Scientist: The target is the J domain of the co-chaperone DjlA from Aliivibrio fischeri: DAYNLLGISEDADPKTIKRAHRKLMNEHHPDKLVAKGLPPEMMNMAKEKAQEIQAAYDLIKKEKGIK

The starting minibinder is: GPSPLEEANDPAALAELDRIIRVLADDKASDAEKLVAFLKFLAFILKHGGTVSVRRVPSKKGRRPVLEFRSKHPRVRAARDIAIRAFDRLFNPQ

Co-folded model of the target and the binder:
């Protein structure tokens, strides 16, 4: 589920959720790997997983009234 | 400048690779943490003269992706099973 994807507790407070999201956004750079020879299929798979993770954050934020 | 393997044996590069592999091996790491570590692992391979590809193989539900990579770096090679498990968790769940 969304909480397991993000590695946060269902009881996590908003600051913890925001920090986890910011860390992932800052450390996730799949687009930079294409110039180094990452196969297009691997890039697409990584983008799809990153979108799933982003959607999990959006769901948790909505459920908890964050932002 | 230095060859790809010489750059990969720099102490800072080795420390970063070790950190990446620890996250890949940690079954308690989240999918988000594993995705970041996995992409960094692939970046290390590509930066230092290796290759990465994905092959599709038959499975019960059609075809599933399988990670393939090549590297002369001993620590990358030693982490092969760890990297494959992380790939499967991220892209072949269940």
């Amino acid at each position: 589920d969304a909480y397991n994807l993000l590695g946060i507790s269902e009881d996590a407070d908003p600051k913890t959720i925001k920090r986890a999201h910011r860390k992932l956004m800052n450390e996730h750079h799949p687009d930079k790997l294409v110039a180094k020879g990452l196969p297009p299929e691997m890039m697409n798979m990584a983008k799809e997983k990153a979108q799933e993770i982003q959607a999990a954050y959006d769901l948790i934020k909505k459920e908890k009234g964050i932002k | 400048g230095p060859s790809p393997l010489e750059e990969a044996n720099d102490p800072a590069a080795l420390a970063e690779l070790d950190r990446i592999i620890r996250v890949l091996a940690d079954d308690k790491a989240s999918d988000a943490e594993k995705l970041v570590a996995f992409l960094k692992f692939l970046a290390f391979i590509l930066k230092h003269g290796g290759t990465v590809s994905v092959r599709r193989v038959p499975s019960k539900k059609g075809r599933r992706p399988v990670l393939e990579f090549r590297s002369k770096h001993p620590r990358v090679r030693a982490a092969r099973d760890i990297a494959i498990r992380a790939f499967d968790r991220l892209f072949n769940p269940q």

Colleague: All structures here are computed, and every effect on binding is predicted by scoring those modelled interfaces rather than measured.

Scientist: With the starting design as the reference, what does Val52Ile do in the binder?

Colleague: It scores about the same. Either side chain, on the first strand, rests against the target's Pro39, so the extra carbon seems to add little. The binder's Ser30 loses contact with target Leu6, and we keep valine.

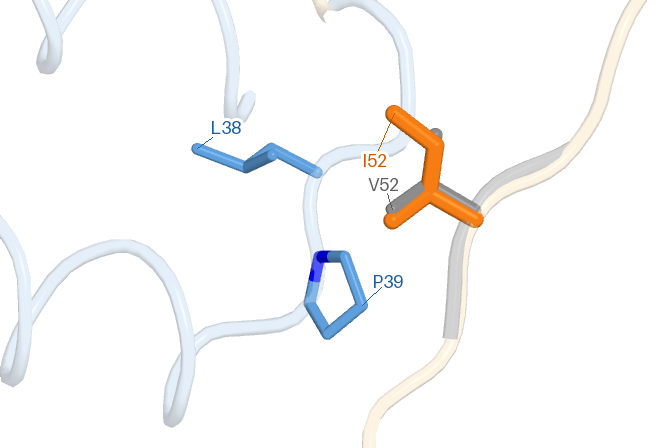
Val52Ile beside target Leu38 and Pro39, with the old side chain gray, the new one orange and target residues blue. Each close-up shows one of several predicted models, with close polar atoms joined by dashes; a bond that most other predictions lack is treated as absent in the text.

Scientist: What about Ser53Glu, next along that strand?

Colleague: The ranking hardly moves. Serine only grazes the target's Pro39, as does glutamate, whose charge finds no partner on the target. Serine stays.

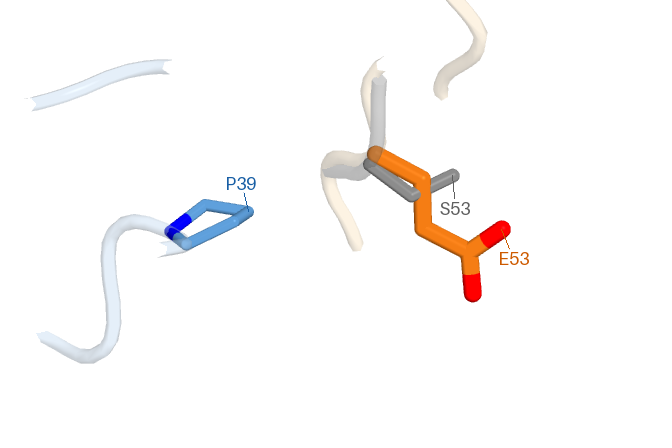
Ser53Glu near target Pro39.

Scientist: And Pro65Arg, on the second strand?

Colleague: It ranks level with the reference. Arginine keeps proline's contact with the target's Met45 and adds a salt bridge to Glu41. The binder's Arg56 already pairs with that glutamate, which may be why another positive charge offers too little to keep.

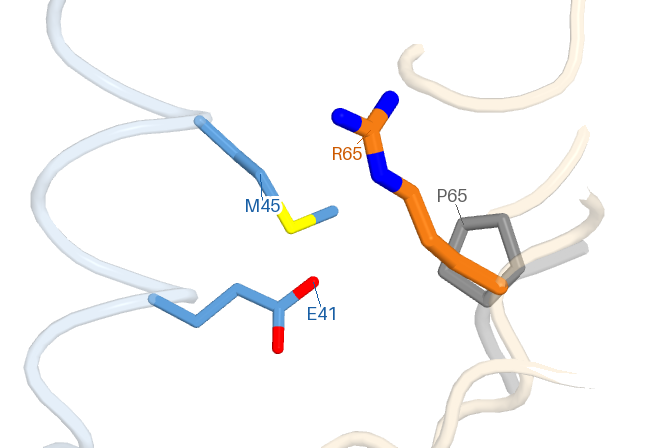
Pro65Arg with target Glu41 and Met45.

Scientist: How does Glu33Gln/Leu35Tyr/Leu90Arg fare?

Colleague: It scores far below the reference, with no reliable placement on the target. In the binder's third helix, Glu33 has no lasting contact, but Leu35 lies against the target's Lys49, Ala50 and Ile53. Leu90, in the fourth helix, touches that lysine and hydrogen-bonds to it through the backbone. Arginine there might repel it, though no replacement can be singled out.

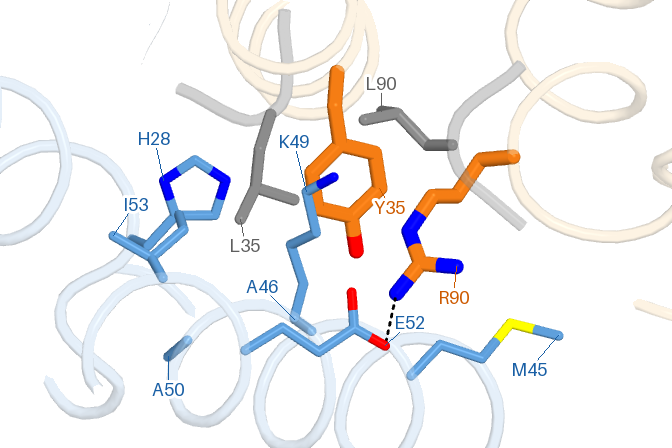
Leu35Tyr and Leu90Arg near target His28, Lys49, Ala50 and Ile53.

Scientist: The next step is Leu35Lys/Phe38Trp/Phe87Leu.

Colleague: That is predicted to destabilize the complex greatly, and its binding pose is uncertain. In the reference, the binder's Phe38 touches target Met42, while Phe87 covers both Met42 and Met45. Resizing these side chains could spoil the fit, and lysine brings charge to the largely nonpolar site of binder Leu35. Any of them could contribute.

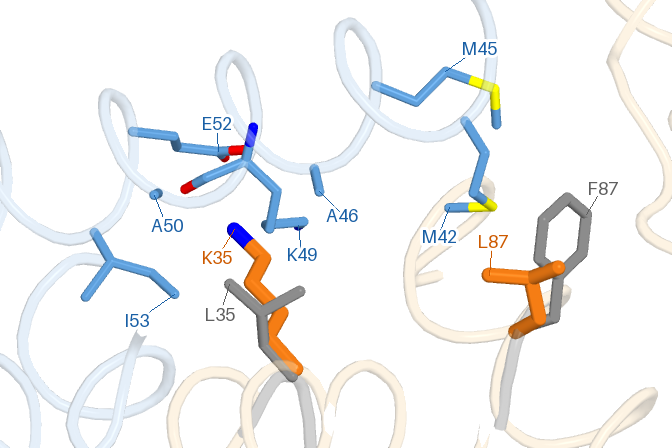
Leu35Lys and Phe87Leu laid onto the earlier design's pose, near target Met42, Met45, Lys49 and Ile53.

Scientist: What happens with Lys40Leu/Pro65Ala/Phe91Ser?

Colleague: It ranks much lower and has no dependable pose. The binder's Lys40 only brushes target Glu27, and Pro65 touches Met45, but Phe91 spreads across the target's Met42, Met45, Ala46 and Lys49. Exchanging that broad ring for a small polar serine is a plausible cause, although this step doesn't isolate it.

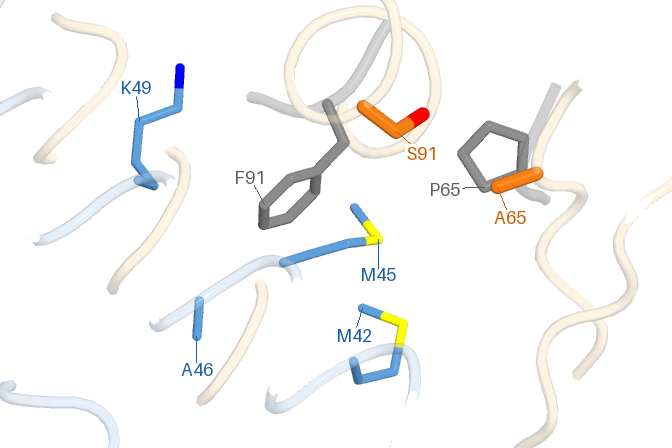
Phe91Ser and Pro65Ala near target Met42, Met45, Ala46 and Lys49.

Scientist: And Leu35Phe alone?

Colleague: It scores above the reference. Phenylalanine keeps leucine's contacts with the target's Lys49, Ala50 and Ile53, and also reaches His28 and Ala46. The ring probably fills this site more fully without bringing in a polar group. Elsewhere, binder Ala32 gains target Leu6, while binder Asp31 loses its salt bridge to Lys49 and Phe91 loses Ala46. This design becomes the reference.

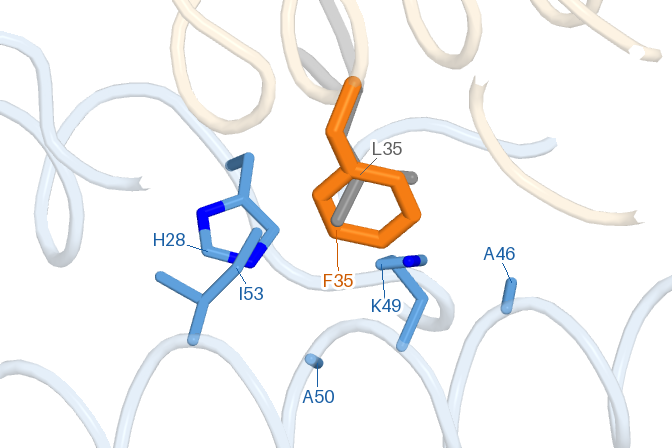
Leu35Phe among target His28, Ala46, Lys49, Ala50 and Ile53.

Scientist: With Phe35 in place, what does Val52Ile do?

Colleague: Again it scores about even. Isoleucine meets the target's Pro39 just as valine does, and finds nothing further, so valine remains.

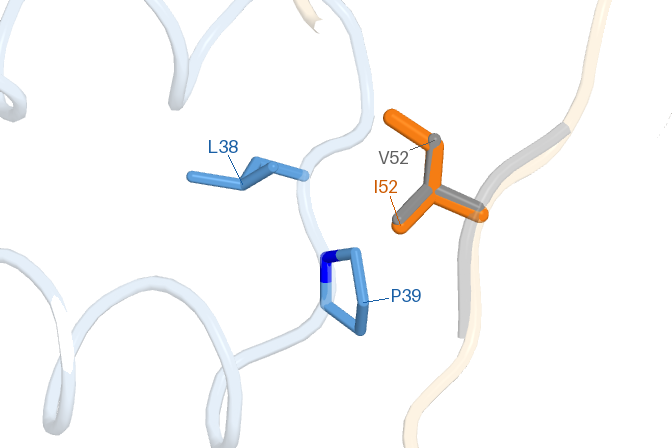
Val52Ile alongside target Leu38 and Pro39.

Scientist: How about Val36Thr, in the third helix?

Colleague: The predicted stability is essentially unchanged. Valine sits against the target's His28, whereas threonine, similar in shape but polar, only skims His28 and Leu24. That suggests snug nonpolar contact is dispensable here. The reference stands.

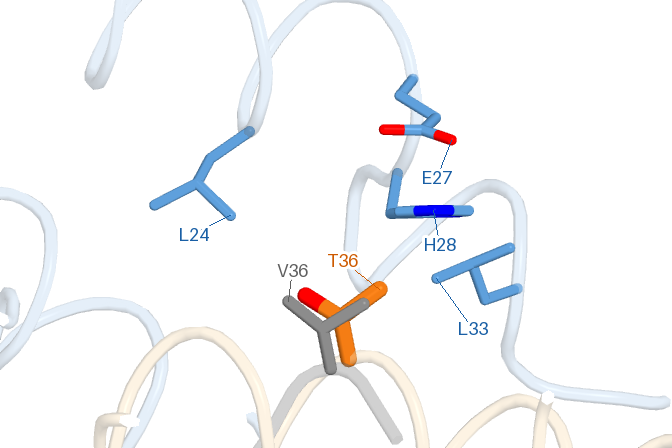
Val36Thr near target Leu24, Glu27, His28 and Leu33.

Scientist: What comes of Ala29Val/Asp31Val/Ala43Glu?

Colleague: That ranks higher and becomes the reference. Binder position 29, in a loop, has no steady target contact either way. Val31, like the aspartate before it, touches the target's Leu5 and makes a backbone hydrogen bond with it. Ala43 only grazes target Leu33 and Val34, but the longer glutamate lies against Leu33 and Lys36, and binder Leu46 gains contact with Lys36 too. A negative charge may suit that lysine, though no salt bridge appears, and the credit belongs to the replacements together.

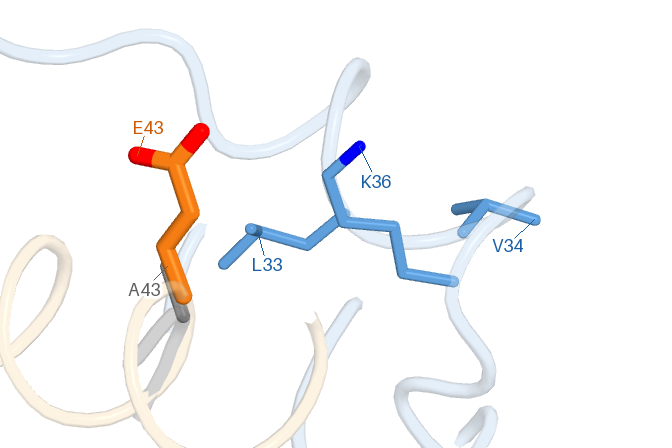
Ala43Glu with target Leu33, Val34 and Lys36.

Scientist: On that reference, what about Val52Ala?

Colleague: It ranks about the same, so it isn't carried forward. Alanine makes only glancing contact with the target's Pro39 and Met42. Other contacts shift, with binder Leu42 gaining target Leu33 and binder Phe38 losing Met42, for example. Since both larger and smaller side chains are tolerated, position 52 looks undemanding.

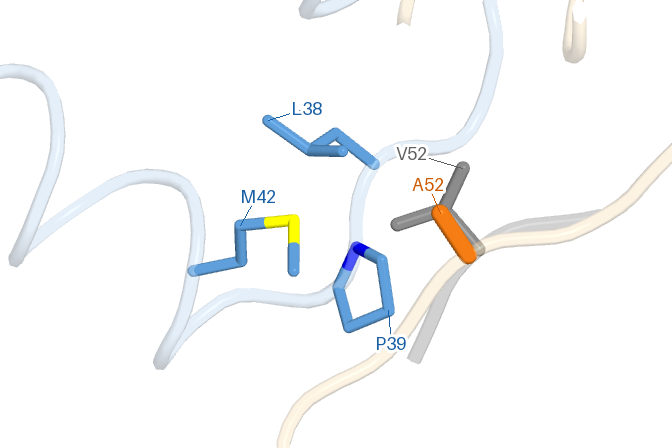
Val52Ala near target Leu38, Pro39 and Met42.

Scientist: And the step Phe35Asp/Val36Tyr/Pro65Val?

Colleague: It scores far below the reference. Aspartate forms a salt bridge with the target's Lys49 but gives up the ring's contacts with Ala46, Ala50 and Ile53. Binder Tyr36 keeps target His28 but loses Glu27, and Val65 no longer holds Met45. The backbone bond from binder Val31 to target Leu5 also goes. The salt bridge apparently cannot offset these losses, though the blame can't be divided.

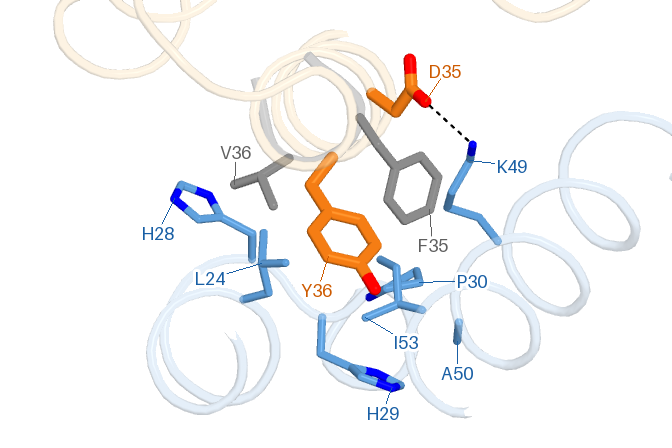
Phe35Asp and Val36Tyr near target Leu24, His28, Lys49, Ala50 and Ile53.

Scientist: What does Ala32Tyr do, early in the third helix?

Colleague: It is predicted to destabilize the complex. Alanine nestles among the target's Leu6, Leu24 and Ile53, with a backbone hydrogen bond to Leu5. Tyrosine keeps most of that and adds a hydrogen bond to the backbone of target Ala20, but loses Ile53. I infer that the space suits a small side chain better than a bulky ring. Alanine stays.

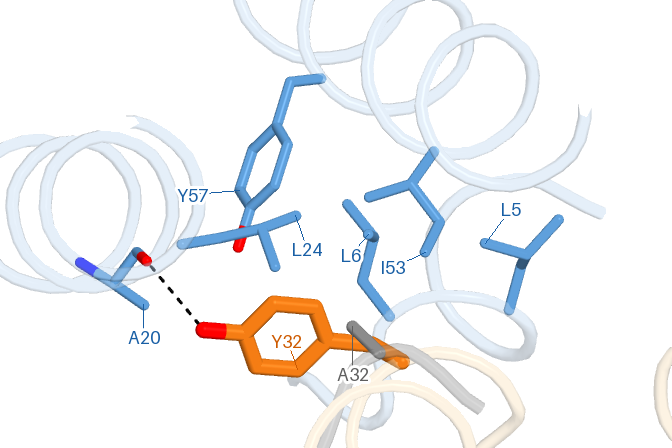
Ala32Tyr among target Leu5, Leu6, Ala20, Leu24 and Ile53.

Scientist: And Lys40Ile, further along that helix?

Colleague: It ranks lower, so we keep lysine. Isoleucine contacts the target's His28, and binder Val36 gains Leu24, whereas lysine merely brushes Glu27. The contacts don't explain the drop. Perhaps a positive charge near that glutamate helps, or the branched isoleucine suits the helix less well.

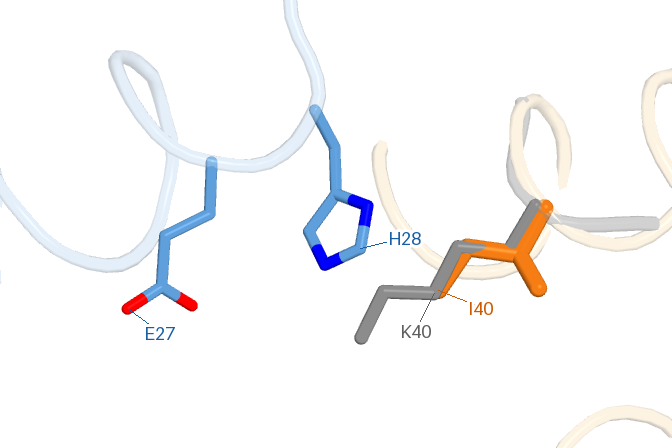
Lys40Ile beside target Glu27 and His28.

Scientist: How does Leu42Phe/Phe87Val/Leu90Phe compare?

Colleague: It falls far below the reference in score. The binder's Phe42 adds target Leu38 to the existing Met42 contact, but Val87 loses both Met42 and Met45. Phe90 touches target Lys49 without leucine's backbone hydrogen bond. Further off, binder Ala32 loses target Ile53, and Leu39 trades Pro30 for Leu33. Uncovering the methionines may be costly, but that effect isn't separated from the rest.

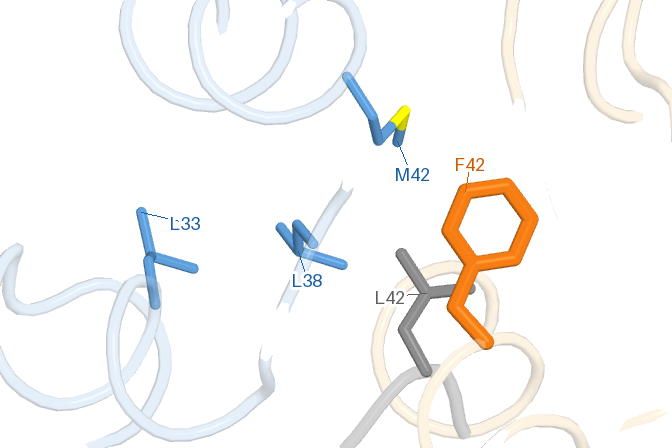
Leu42Phe with target Leu33, Leu38 and Met42.

Scientist: What about Val54Ala, back on the first strand?

Colleague: It scores on a par with the reference and isn't kept. Valine touches the target's Glu41, Met42 and Met45, while alanine retains only Met42. The binder's Phe87 and Phe91 also lose that methionine, as Val52 moves onto it from Pro39. The contacts alone don't explain why this costs so little.

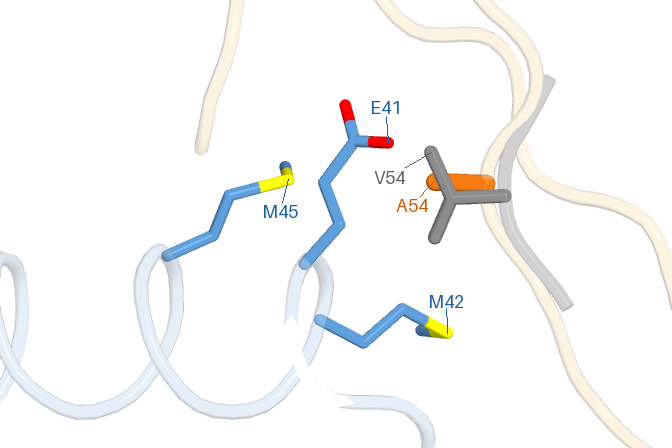
Val54Ala near target Glu41, Met42 and Met45.

Scientist: And Val36Ile?

Colleague: There is no clear change in rank. Isoleucine keeps the target's Glu27 and exchanges His28 for Leu24. Together with threonine, it suggests that this position accepts modest changes in size or polarity. Valine remains.

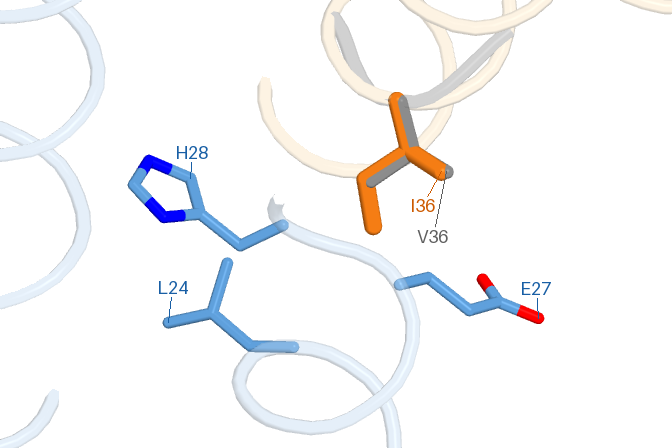
Val36Ile with target Leu24, Glu27 and His28.

Scientist: What does Val36Met/Arg56Leu/Phe91Met do?

Colleague: It scores below the reference. The binder's Met36 adds target Leu24 to Glu27 and His28, but Leu56 loses arginine's salt bridge to Glu41 and has no steady contact. Binder Met91 keeps target Met45 while giving up Met42 and Lys49, and Phe38 loses Met42 as well. The missing charge pair and reduced packing could both matter.

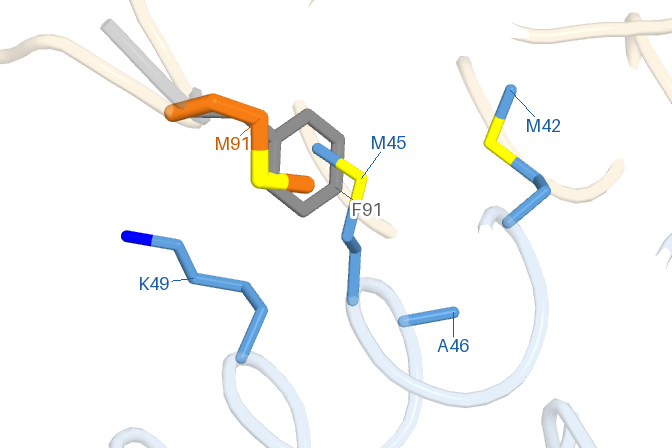
Phe91Met near target Met42, Met45, Ala46 and Lys49.

Scientist: Which design is best overall?

Colleague: The one carrying Ala29Val/Asp31Val/Leu35Phe/Ala43Glu. It ranks far higher than the start and has a confidently predicted interface. Its sequence is: GPSPLEEANDPAALAELDRIIRVLADDKVSVAEKFVAFLKFLEFILKHGGTVSVRRVPSKKGRRPVLEFRSKHPRVRAARDIAIRAFDRLFNPQ

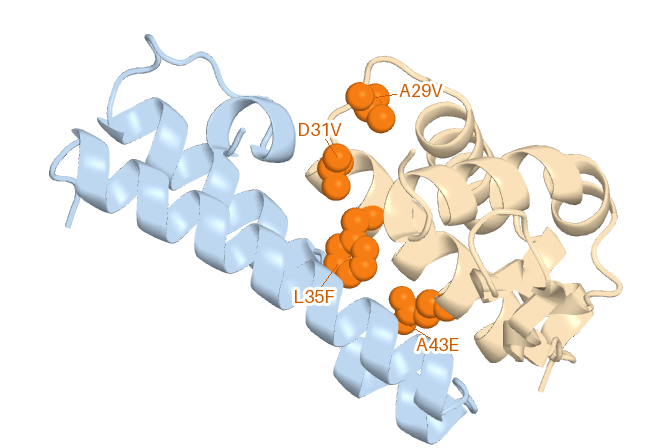
The whole final complex, with the target pale blue, the binder pale orange and side chains that differ from the start as orange spheres.

Scientist: So what does this target want from a binder?

Colleague: The predictions favor a largely nonpolar face built around the third helix. The clearest preferences are phenylalanine at binder position 35, against target Ala46, Lys49, Ala50 and Ile53, and a small residue at 32, beside Leu6, Leu24 and Ile53. Binder positions 31 and 32 also make backbone hydrogen bonds to target Leu5.

The binder's Phe38, Leu42, Phe87 and Phe91 cover the target's Met42 and Met45 patch, and keeping them looks prudent, although they are only replaced in combinations. Around this core, the favored design has Glu43 by target Lys36, Arg56 paired with Glu41, Lys40 near Glu27 and the backbone of Leu90 bonded to Lys49. Binder positions 36, 52, 53, 54 and 65 each tolerate some change.

The predictions argue against bulk at 32 and isoleucine at 40 and, less directly, against charge at 35 or shrinking the aromatic residues at 87 and 91. An extra salt bridge or hydrogen bond is not in itself enough to improve predicted binding.